The nanobody covers a patch of a Nitrobacteraceae glutathione peroxidase where hydrophobic side chains, mostly from strands, are bordered by a short helix and polar, charged loops. Nothing here was measured: every structure and every effect on binding comes from a prediction model.

Target sequence: MTETIENPPLPDRLSVDPRSPYYNEAVLQRDVGIRFKGAEKSNVEEYCVSEGWVRVPAGAAKDRHGNPLLIKLSGEVEPYYRD

Starting nanobody: EVQLLESGGGLVQAGDSLRLSCAASGRGFSTYFMGWFRQAPGKEREFVAAISRSGKRTYYADSVKGRFTISRDNAKNTVYLQMNSLKPEDTAIYYCAASRSINILGYRSEDYYNYWGQGTQVTVSS

Computed backbone of the complex, before any changes:
Amino acid sequence: MTETIENPPLPDRLSVDPRSPYYNEAVLQRDVGIRFKGAEKSNVEEYCVSEGWVRVPAGAAKDRHGNPLLIKLSGEVEPYYRD
Amino acid sequence: EVQLLESGGGLVQAGDSLRLSCAASGRGFSTYFMGWFRQAPGKEREFVAAISRSGKRTYYADSVKGRFTISRDNAKNTVYLQMNSLKPEDTAIYYCAASRSINILGYRSEDYYNYWGQGTQVTVSS
């Protein structure tokens, strides 16, 4: 039994922040995995494939509102659908 | 920036039902992957259930599958946990948790979640 599941194309850049122009609810509803420099990377809040970076929380650091401070890490980014 | 407040806990008898609510304040509730955890006295906090941003995908610990139902109402900034057929083993403080991660890998781990409520007590007597 073969079933074709149509996924929207994974964008070059994707953000979970709804104020970002790179927010994309249709993609975010899917089970998106991210490999960074060849390894699975969790806690990614934004990525860009063409520029080669991800934005992630900076360890335990938080701003005064309790939000994680984000840092940009440079490297090869491979997003994919795992569902 | 998001603040979570659980409610609806209480003392019930085995076999009873309870519905927990988690009210979120702050911006961007619809952007959060949401979960419920629980901690019994003297034990580590454990995963109970999680729900995707849209509410279309739900996830459960094996111990609660078929008895508990997680849901969300993004218009009301609220996550619910409907707990049916409660057992004494379900006695715990229940915590609501939120995450802003693109990938959902690791949603069963506490480390995946950036924001936590203060918890609500559920006690199930035999």

Residues are numbered sequentially along each chain, not by an antibody scheme. At the start, the binder's CDR3 sets I102 among target L14, V16, L28, V32, I34 and Y47, and its backbone hydrogen bonds to that of target V44. Binder R100 and R57 form salt bridges with target E45 and D83, respectively. Each candidate mutates the parent sequence, the best design so far, and is compared with it.

## Candidate 1

S101R + N103L is far less likely to bind, by the model. In the parent sequence, these CDR3 residues hydrogen bond to the target backbone, S101 at N43 and N103 at K41. Leucine's side chain cannot do that, and arginine is much longer than serine. The candidate has no reliable pose, so neither explanation can be checked.

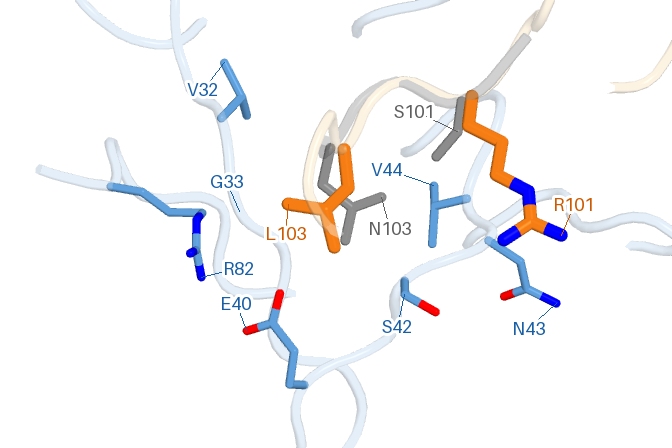
N103L and S101R near target S42, N43 and V44, with old side chains gray, new ones orange and target residues blue. Only one of the repeated predictions is pictured each time, with dashes for its possible hydrogen bonds; the text follows the consensus of the predictions, so the two can differ.

## Candidate 2

With S54R + R100H, predicted affinity is lower. H100 in CDR3 packs against target V16 and E45, but trades the E45 salt bridge for a hydrogen bond. In CDR2, where serine only grazed target Q29, R54 lies against the like-charged target R30. Either electrostatic change could be the cost.

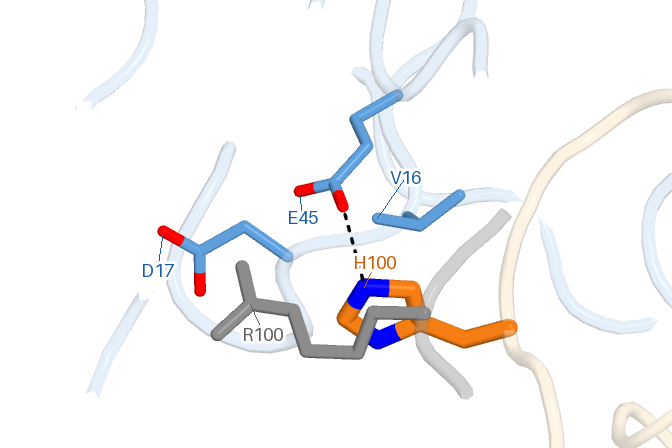
R100H beside target V16, D17 and E45.

## Candidate 3

T31V + R100H + S101H gives a predicted loss. In CDR1, residue 31 moves from target P18 to E25. H101 hydrogen bonds to target N43 and E45 and reaches P57, while H100 again gives up the salt bridge. Histidine is mostly uncharged, so it may be a weaker partner for the acidic E45.

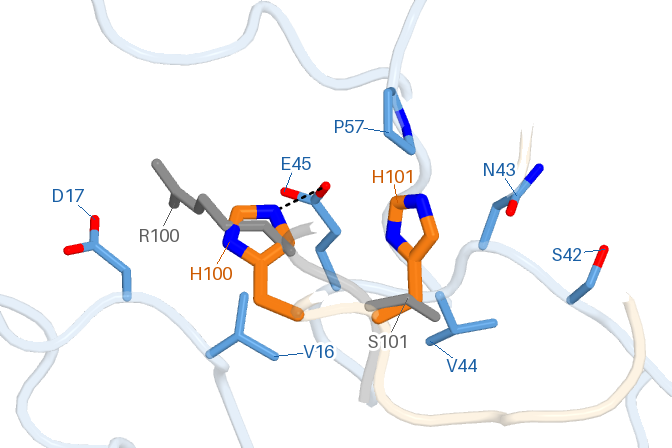
S101H and R100H with target V16, N43, E45 and P57.

## Candidate 4

Predicted affinity falls with R100Y + S101D. Y100 rests against target E45 without pairing with its charge. D101 hydrogen bonds to the target backbone at N43 and V44, but introduces an acid near E45. Removing a positive charge and adding a negative one probably suits this spot poorly.

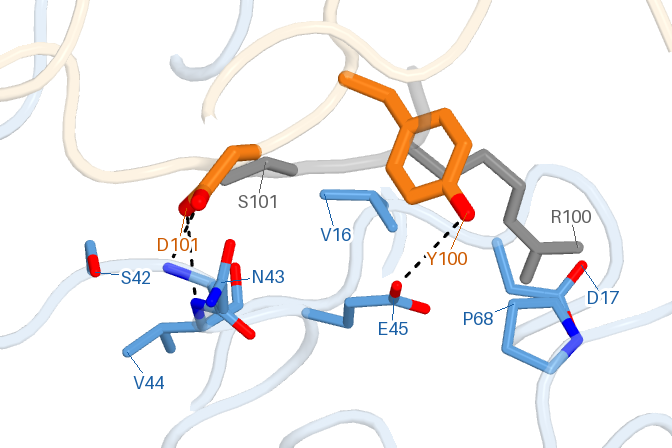
R100Y and S101D with target S42, N43, V44 and E45.

## Candidate 5

N103E + I104T leaves predicted affinity about the same, and the parent sequence stays. E103 lies against target S42, giving up asparagine's hydrogen bond to the K41 backbone. T104 hydrogen bonds to target D31, which isoleucine only packed against, and binder R57 gains a salt bridge to D31. These CDR3 changes may roughly cancel.

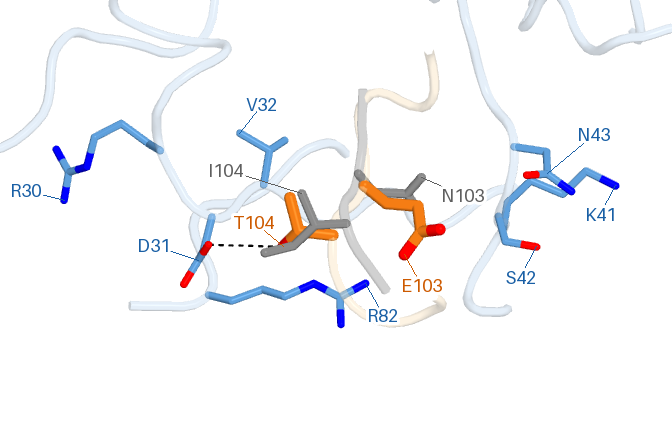
N103E and I104T with target D31, K41 and S42.

## Candidate 6

I102Q + I104L + Y112F, all in CDR3, brings a large predicted loss and no dependable pose. Originally, I104 rests on target D31 and Y112 just brushes target N43. The likeliest cause is Q102, which would put a polar amide into the hydrophobic pocket that isoleucine fills, though it is not tested alone.

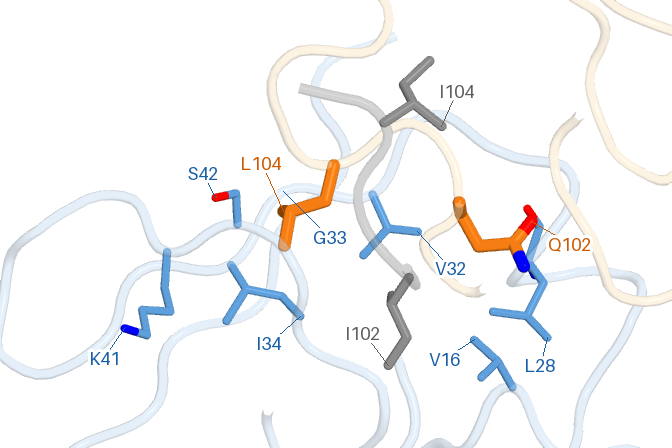
I102Q and I104L, laid onto the parent's pose, with target V16, L28, V32 and I34.

## Candidate 7

For R53Y + R100E + N114I, predicted affinity is much lower, and the model cannot place the binder confidently. R53 in CDR2 and N114 in CDR3 had only marginal contacts. E100 would turn the salt bridge with target E45 into a repulsion, making it the most plausible culprit.

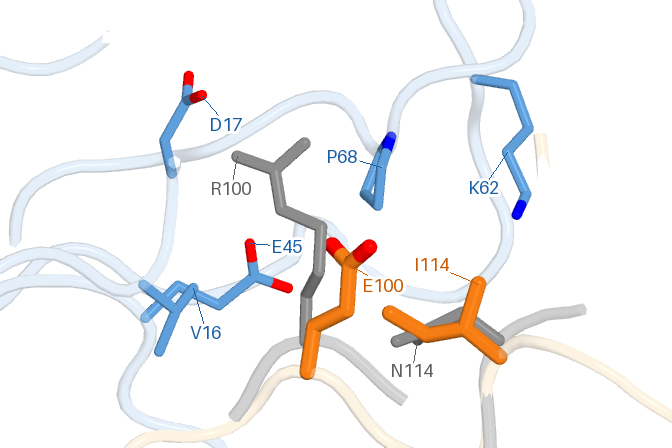
R100E and N114I with target V16, E45, K62 and P68.

## Candidate 8

The model rates R27S + I102V far less likely to bind and finds no convincing pose. Serine removes a CDR1 charge that sat near the like-charged target R19, which looks harmless. Valine is one carbon smaller than isoleucine and may underfill the pocket around target L14, V32 and I34.

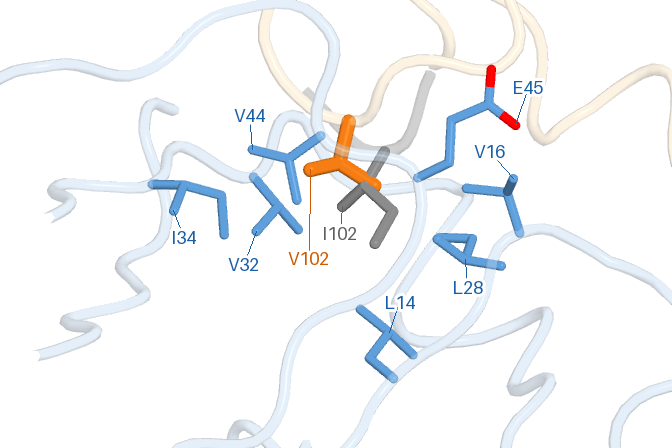
I102V among target L14, V16, L28, V32 and I34.

## Candidate 9

S54N + R57N + I102Y produces a steep predicted loss, again without a trustworthy pose. In CDR2, S54 had little contact to lose, but N57 cannot keep the salt bridge to target D83. Tyrosine may also be too bulky for the pocket that holds binder I102.

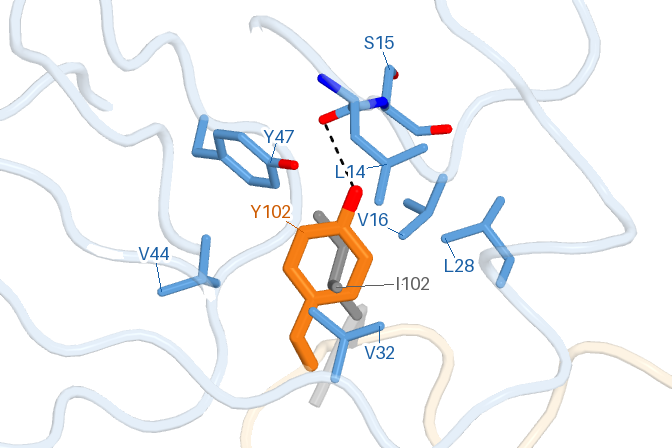
I102Y among target L14, V16, V32 and Y47.

## Candidate 10

I104D + Y112F gives a predicted gain and becomes the parent sequence. Where isoleucine packed against target D31, D104 forms a salt bridge with target R82, despite lying near D31's negative charge. F112, like the tyrosine, hardly meets target N43. Elsewhere, binder T31 gains target E25, and binder R57 moves from target R30 toward R82. The new salt bridge is the likelier source of the gain, though the mutations are not separated.

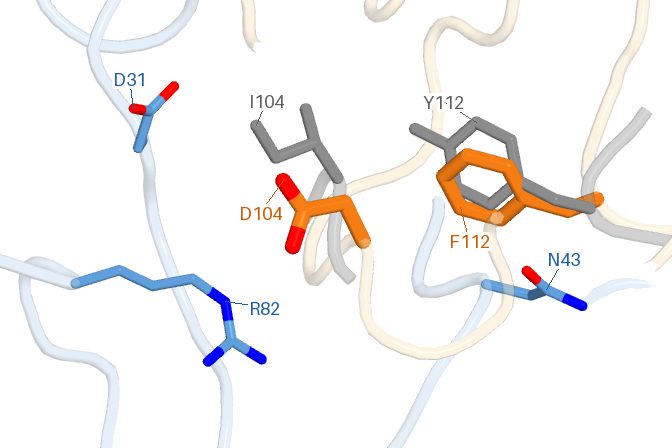
I104D and Y112F with target D31, N43 and R82.

## Candidate 11

Predicted affinity is higher with R53K + R100K + N103D, and all are carried forward. Like R53 in the current parent, K53 hydrogen bonds to the target L28 backbone and packs against Q29. K100 stays on target V16 but loses the E45 salt bridge, so that bridge is evidently dispensable here.

Binder N103 had reached target V32, I34, E40, K41 and R82. D103 instead lies against S42 and hydrogen bonds to the N43 and V44 backbone, while binder S101 gains a bond to V44. A carboxylate suits backbone NH groups and may seat CDR3 better, but no mutation can be credited alone.

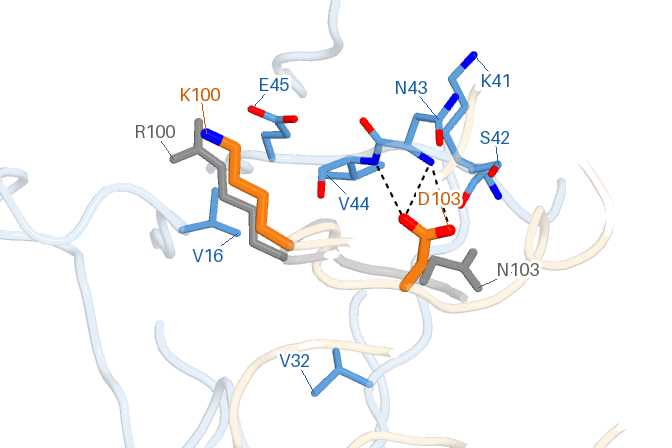
N103D and R100K with target V16, S42, N43, V44 and E45.

## Candidate 12

T31W + G106S sharply lowers predicted affinity. W31 keeps threonine's packing against target E25, L28 and Q29 and adds Y23. S106 in CDR3 adds a hydrogen bond to target S42, while binder S101 loses its bond to V44. The contacts explain little, though the larger side chains may strain the loops.

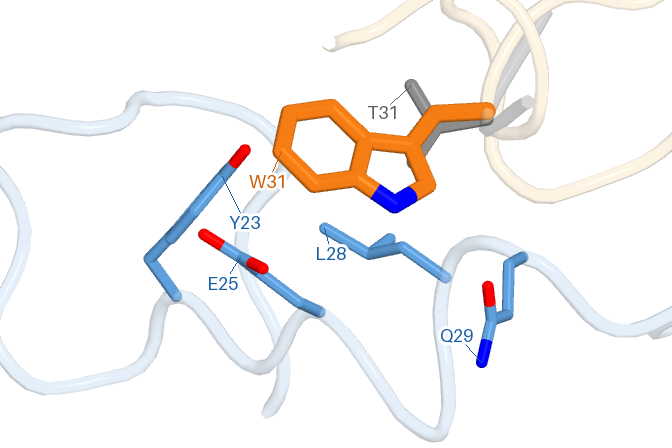
T31W beside target Y23, E25, L28 and Q29.

## Candidate 13

By the model, S52D + D103Q is much less likely to bind. S52 in CDR2 hydrogen bonded to target D31; aspartate loses that contact, plausibly through repulsion, and binder S54 lets go of D31 too. The longer, neutral Q103 bonds to the target backbone at K41 and V44 rather than N43 and V44. Both sites may contribute.

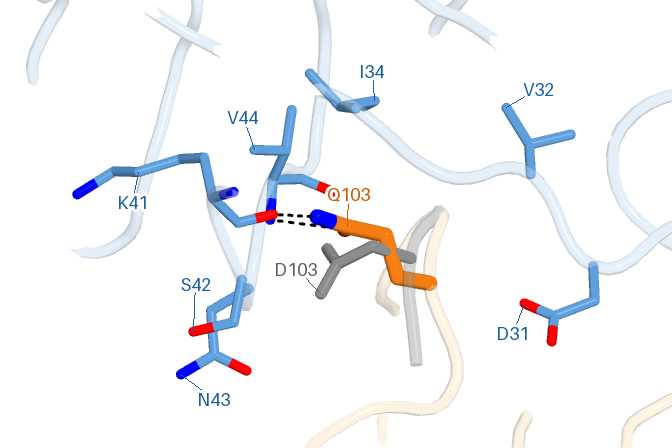
D103Q with target K41, S42, N43 and V44.

## Candidate 14

A large predicted loss follows S30Y + I102V. Y30 in CDR1 replaces a hydrogen bond to target Q29 with packing. V102 keeps the backbone pairing with target V44 but no longer reaches V16, E46 or Y47. Together with candidate 8, this suggests valine is too small, although both carry a second mutation.

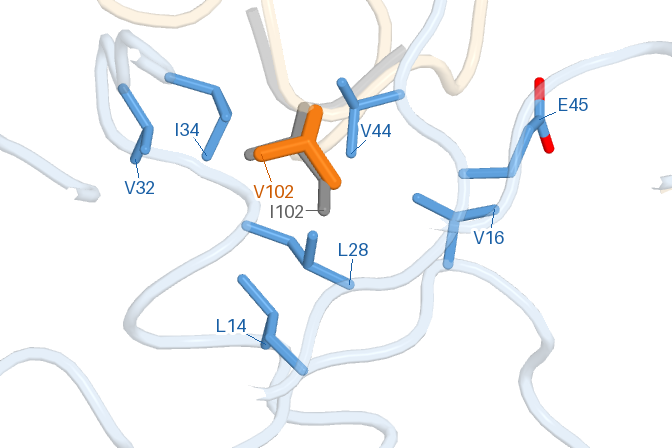
I102V with target L14, V16, V32, I34 and V44.

## Candidate 15

K100R + S101G + D103N takes predicted affinity far below the parent's. R100 restores the salt bridge with target E45, and N103 bonds to the target backbone at K41, N43 and V44. G101 loses serine's bond to V44 and makes only faint contact. Added flexibility or the lost charge at 103 may outweigh the restored bridge.

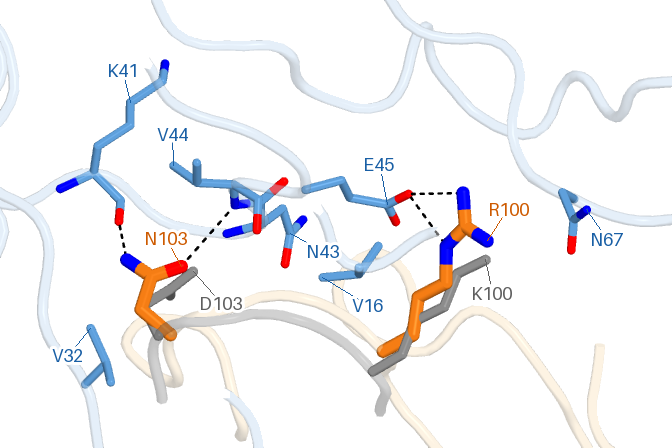
D103N and K100R with target V16, K41, N43, V44 and E45.

## Candidate 16

R57I + K100Q + G106I is a large predicted loss. I57 gives up a salt bridge with target D31 and packing against R82. Q100 still touches target V16 but has no charge. I106 packs against target S42 and N43, losing glycine's backbone hydrogen bond to S42. Trading polar interactions for packing probably fits these loops badly.

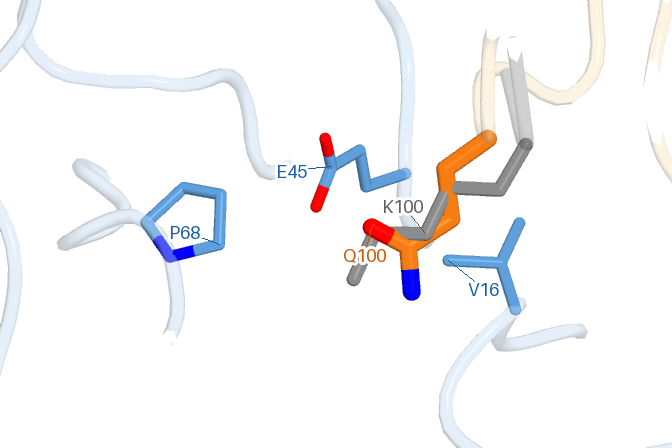
K100Q with target V16, E45 and P68.

## Candidate 17

Predicted affinity is far lower for T31E + D103N. E31 hydrogen bonds to target Y23, but loses Q29 and brings a negative charge near target E25. N103 keeps aspartate's backbone partners and adds target K41, while binder D104 stops packing against target R82. Repulsion at the helix, the lost charge at 103, or both could be responsible.

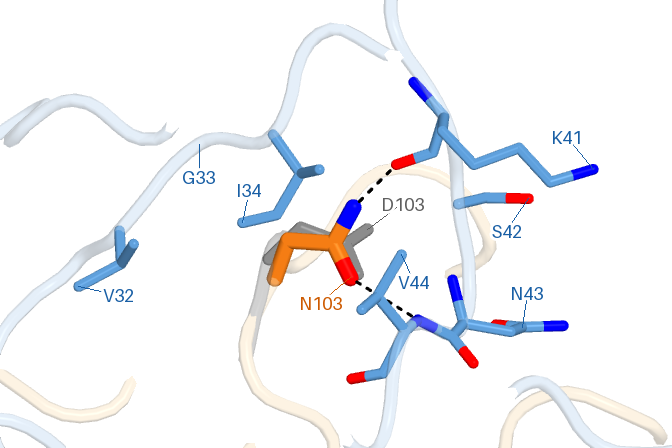
D103N with target K41, S42, N43 and V44.

## Candidate 18

F33V + S101K is more likely to bind, by the model, and is kept. Neither residue at 33 in CDR1 touches the target steadily. K101 exchanges serine's bond to the target V44 backbone for packing against N43, E45 and P57 and a salt bridge with E45, while binder I102 loses target V16. Pairing with E45 plausibly drives the gain, though V33 could act indirectly. Arginine here accompanied a predicted loss in candidate 1, but with N103L and in a different parent.

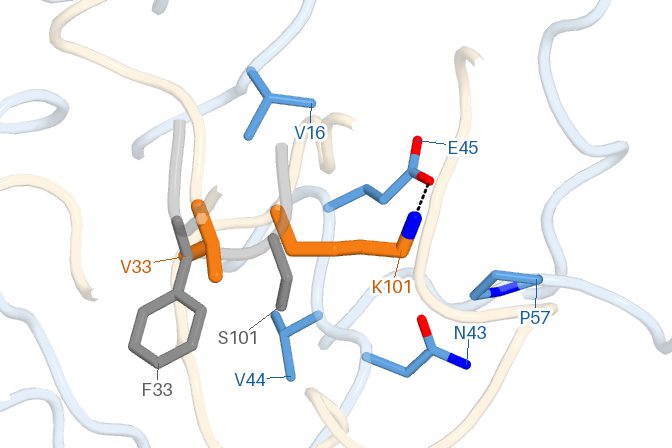
S101K and F33V with target N43, V44, E45 and P57.

## What the predictions favor

Candidate 18 is the best design overall, with a confidently modelled interface and much higher predicted affinity than the start. It carries F33V + R53K + R100K + S101K + N103D + I104D + Y112F.

Final nanobody: EVQLLESGGGLVQAGDSLRLSCAASGRGFSTYVMGWFRQAPGKEREFVAAISKSGKRTYYADSVKGRFTISRDNAKNTVYLQMNSLKPEDTAIYYCAASKKIDDLGYRSEDFYNYWGQGTQVTVSS

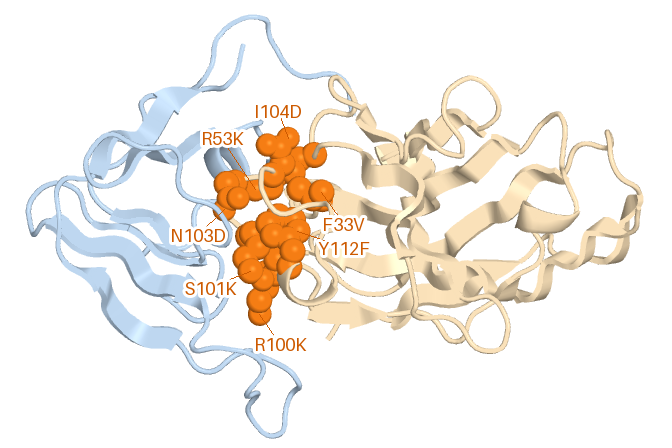
The final complex, with the target pale blue, the binder pale orange and side chains that differ from the start as orange spheres.

Because mutations came in groups, preferences at single positions are inferences. The predictions favor isoleucine at binder 102, packed among target L14, V32, I34 and Y47 and paired with the V44 backbone. Every candidate with a smaller, polar or aromatic residue there shows a large predicted loss.

Around that anchor, they favor lysines at binder 100, against target V16, and 101, paired with E45. Aspartate suits 103, facing the target N43 and V44 backbone, and 104, paired with R82. Hydrophobic L105 rests against target E40 and S42. In CDR1 and CDR2, small polar S30, T31, S52 and S54 fit along target L28, Q29 and D31, with binder K53 bonding to the L28 backbone and R27 pairing with target E25.

The predictions argue against acids at binder 31, 52, 100 or 101, which all lie near target carboxylates. They also discourage removing the positive charge at 57 or 100, neutralizing D103, and enlarging S30, T31 or G106. Extra contacts alone are a poor guide, since several candidates add them and still lose predicted affinity.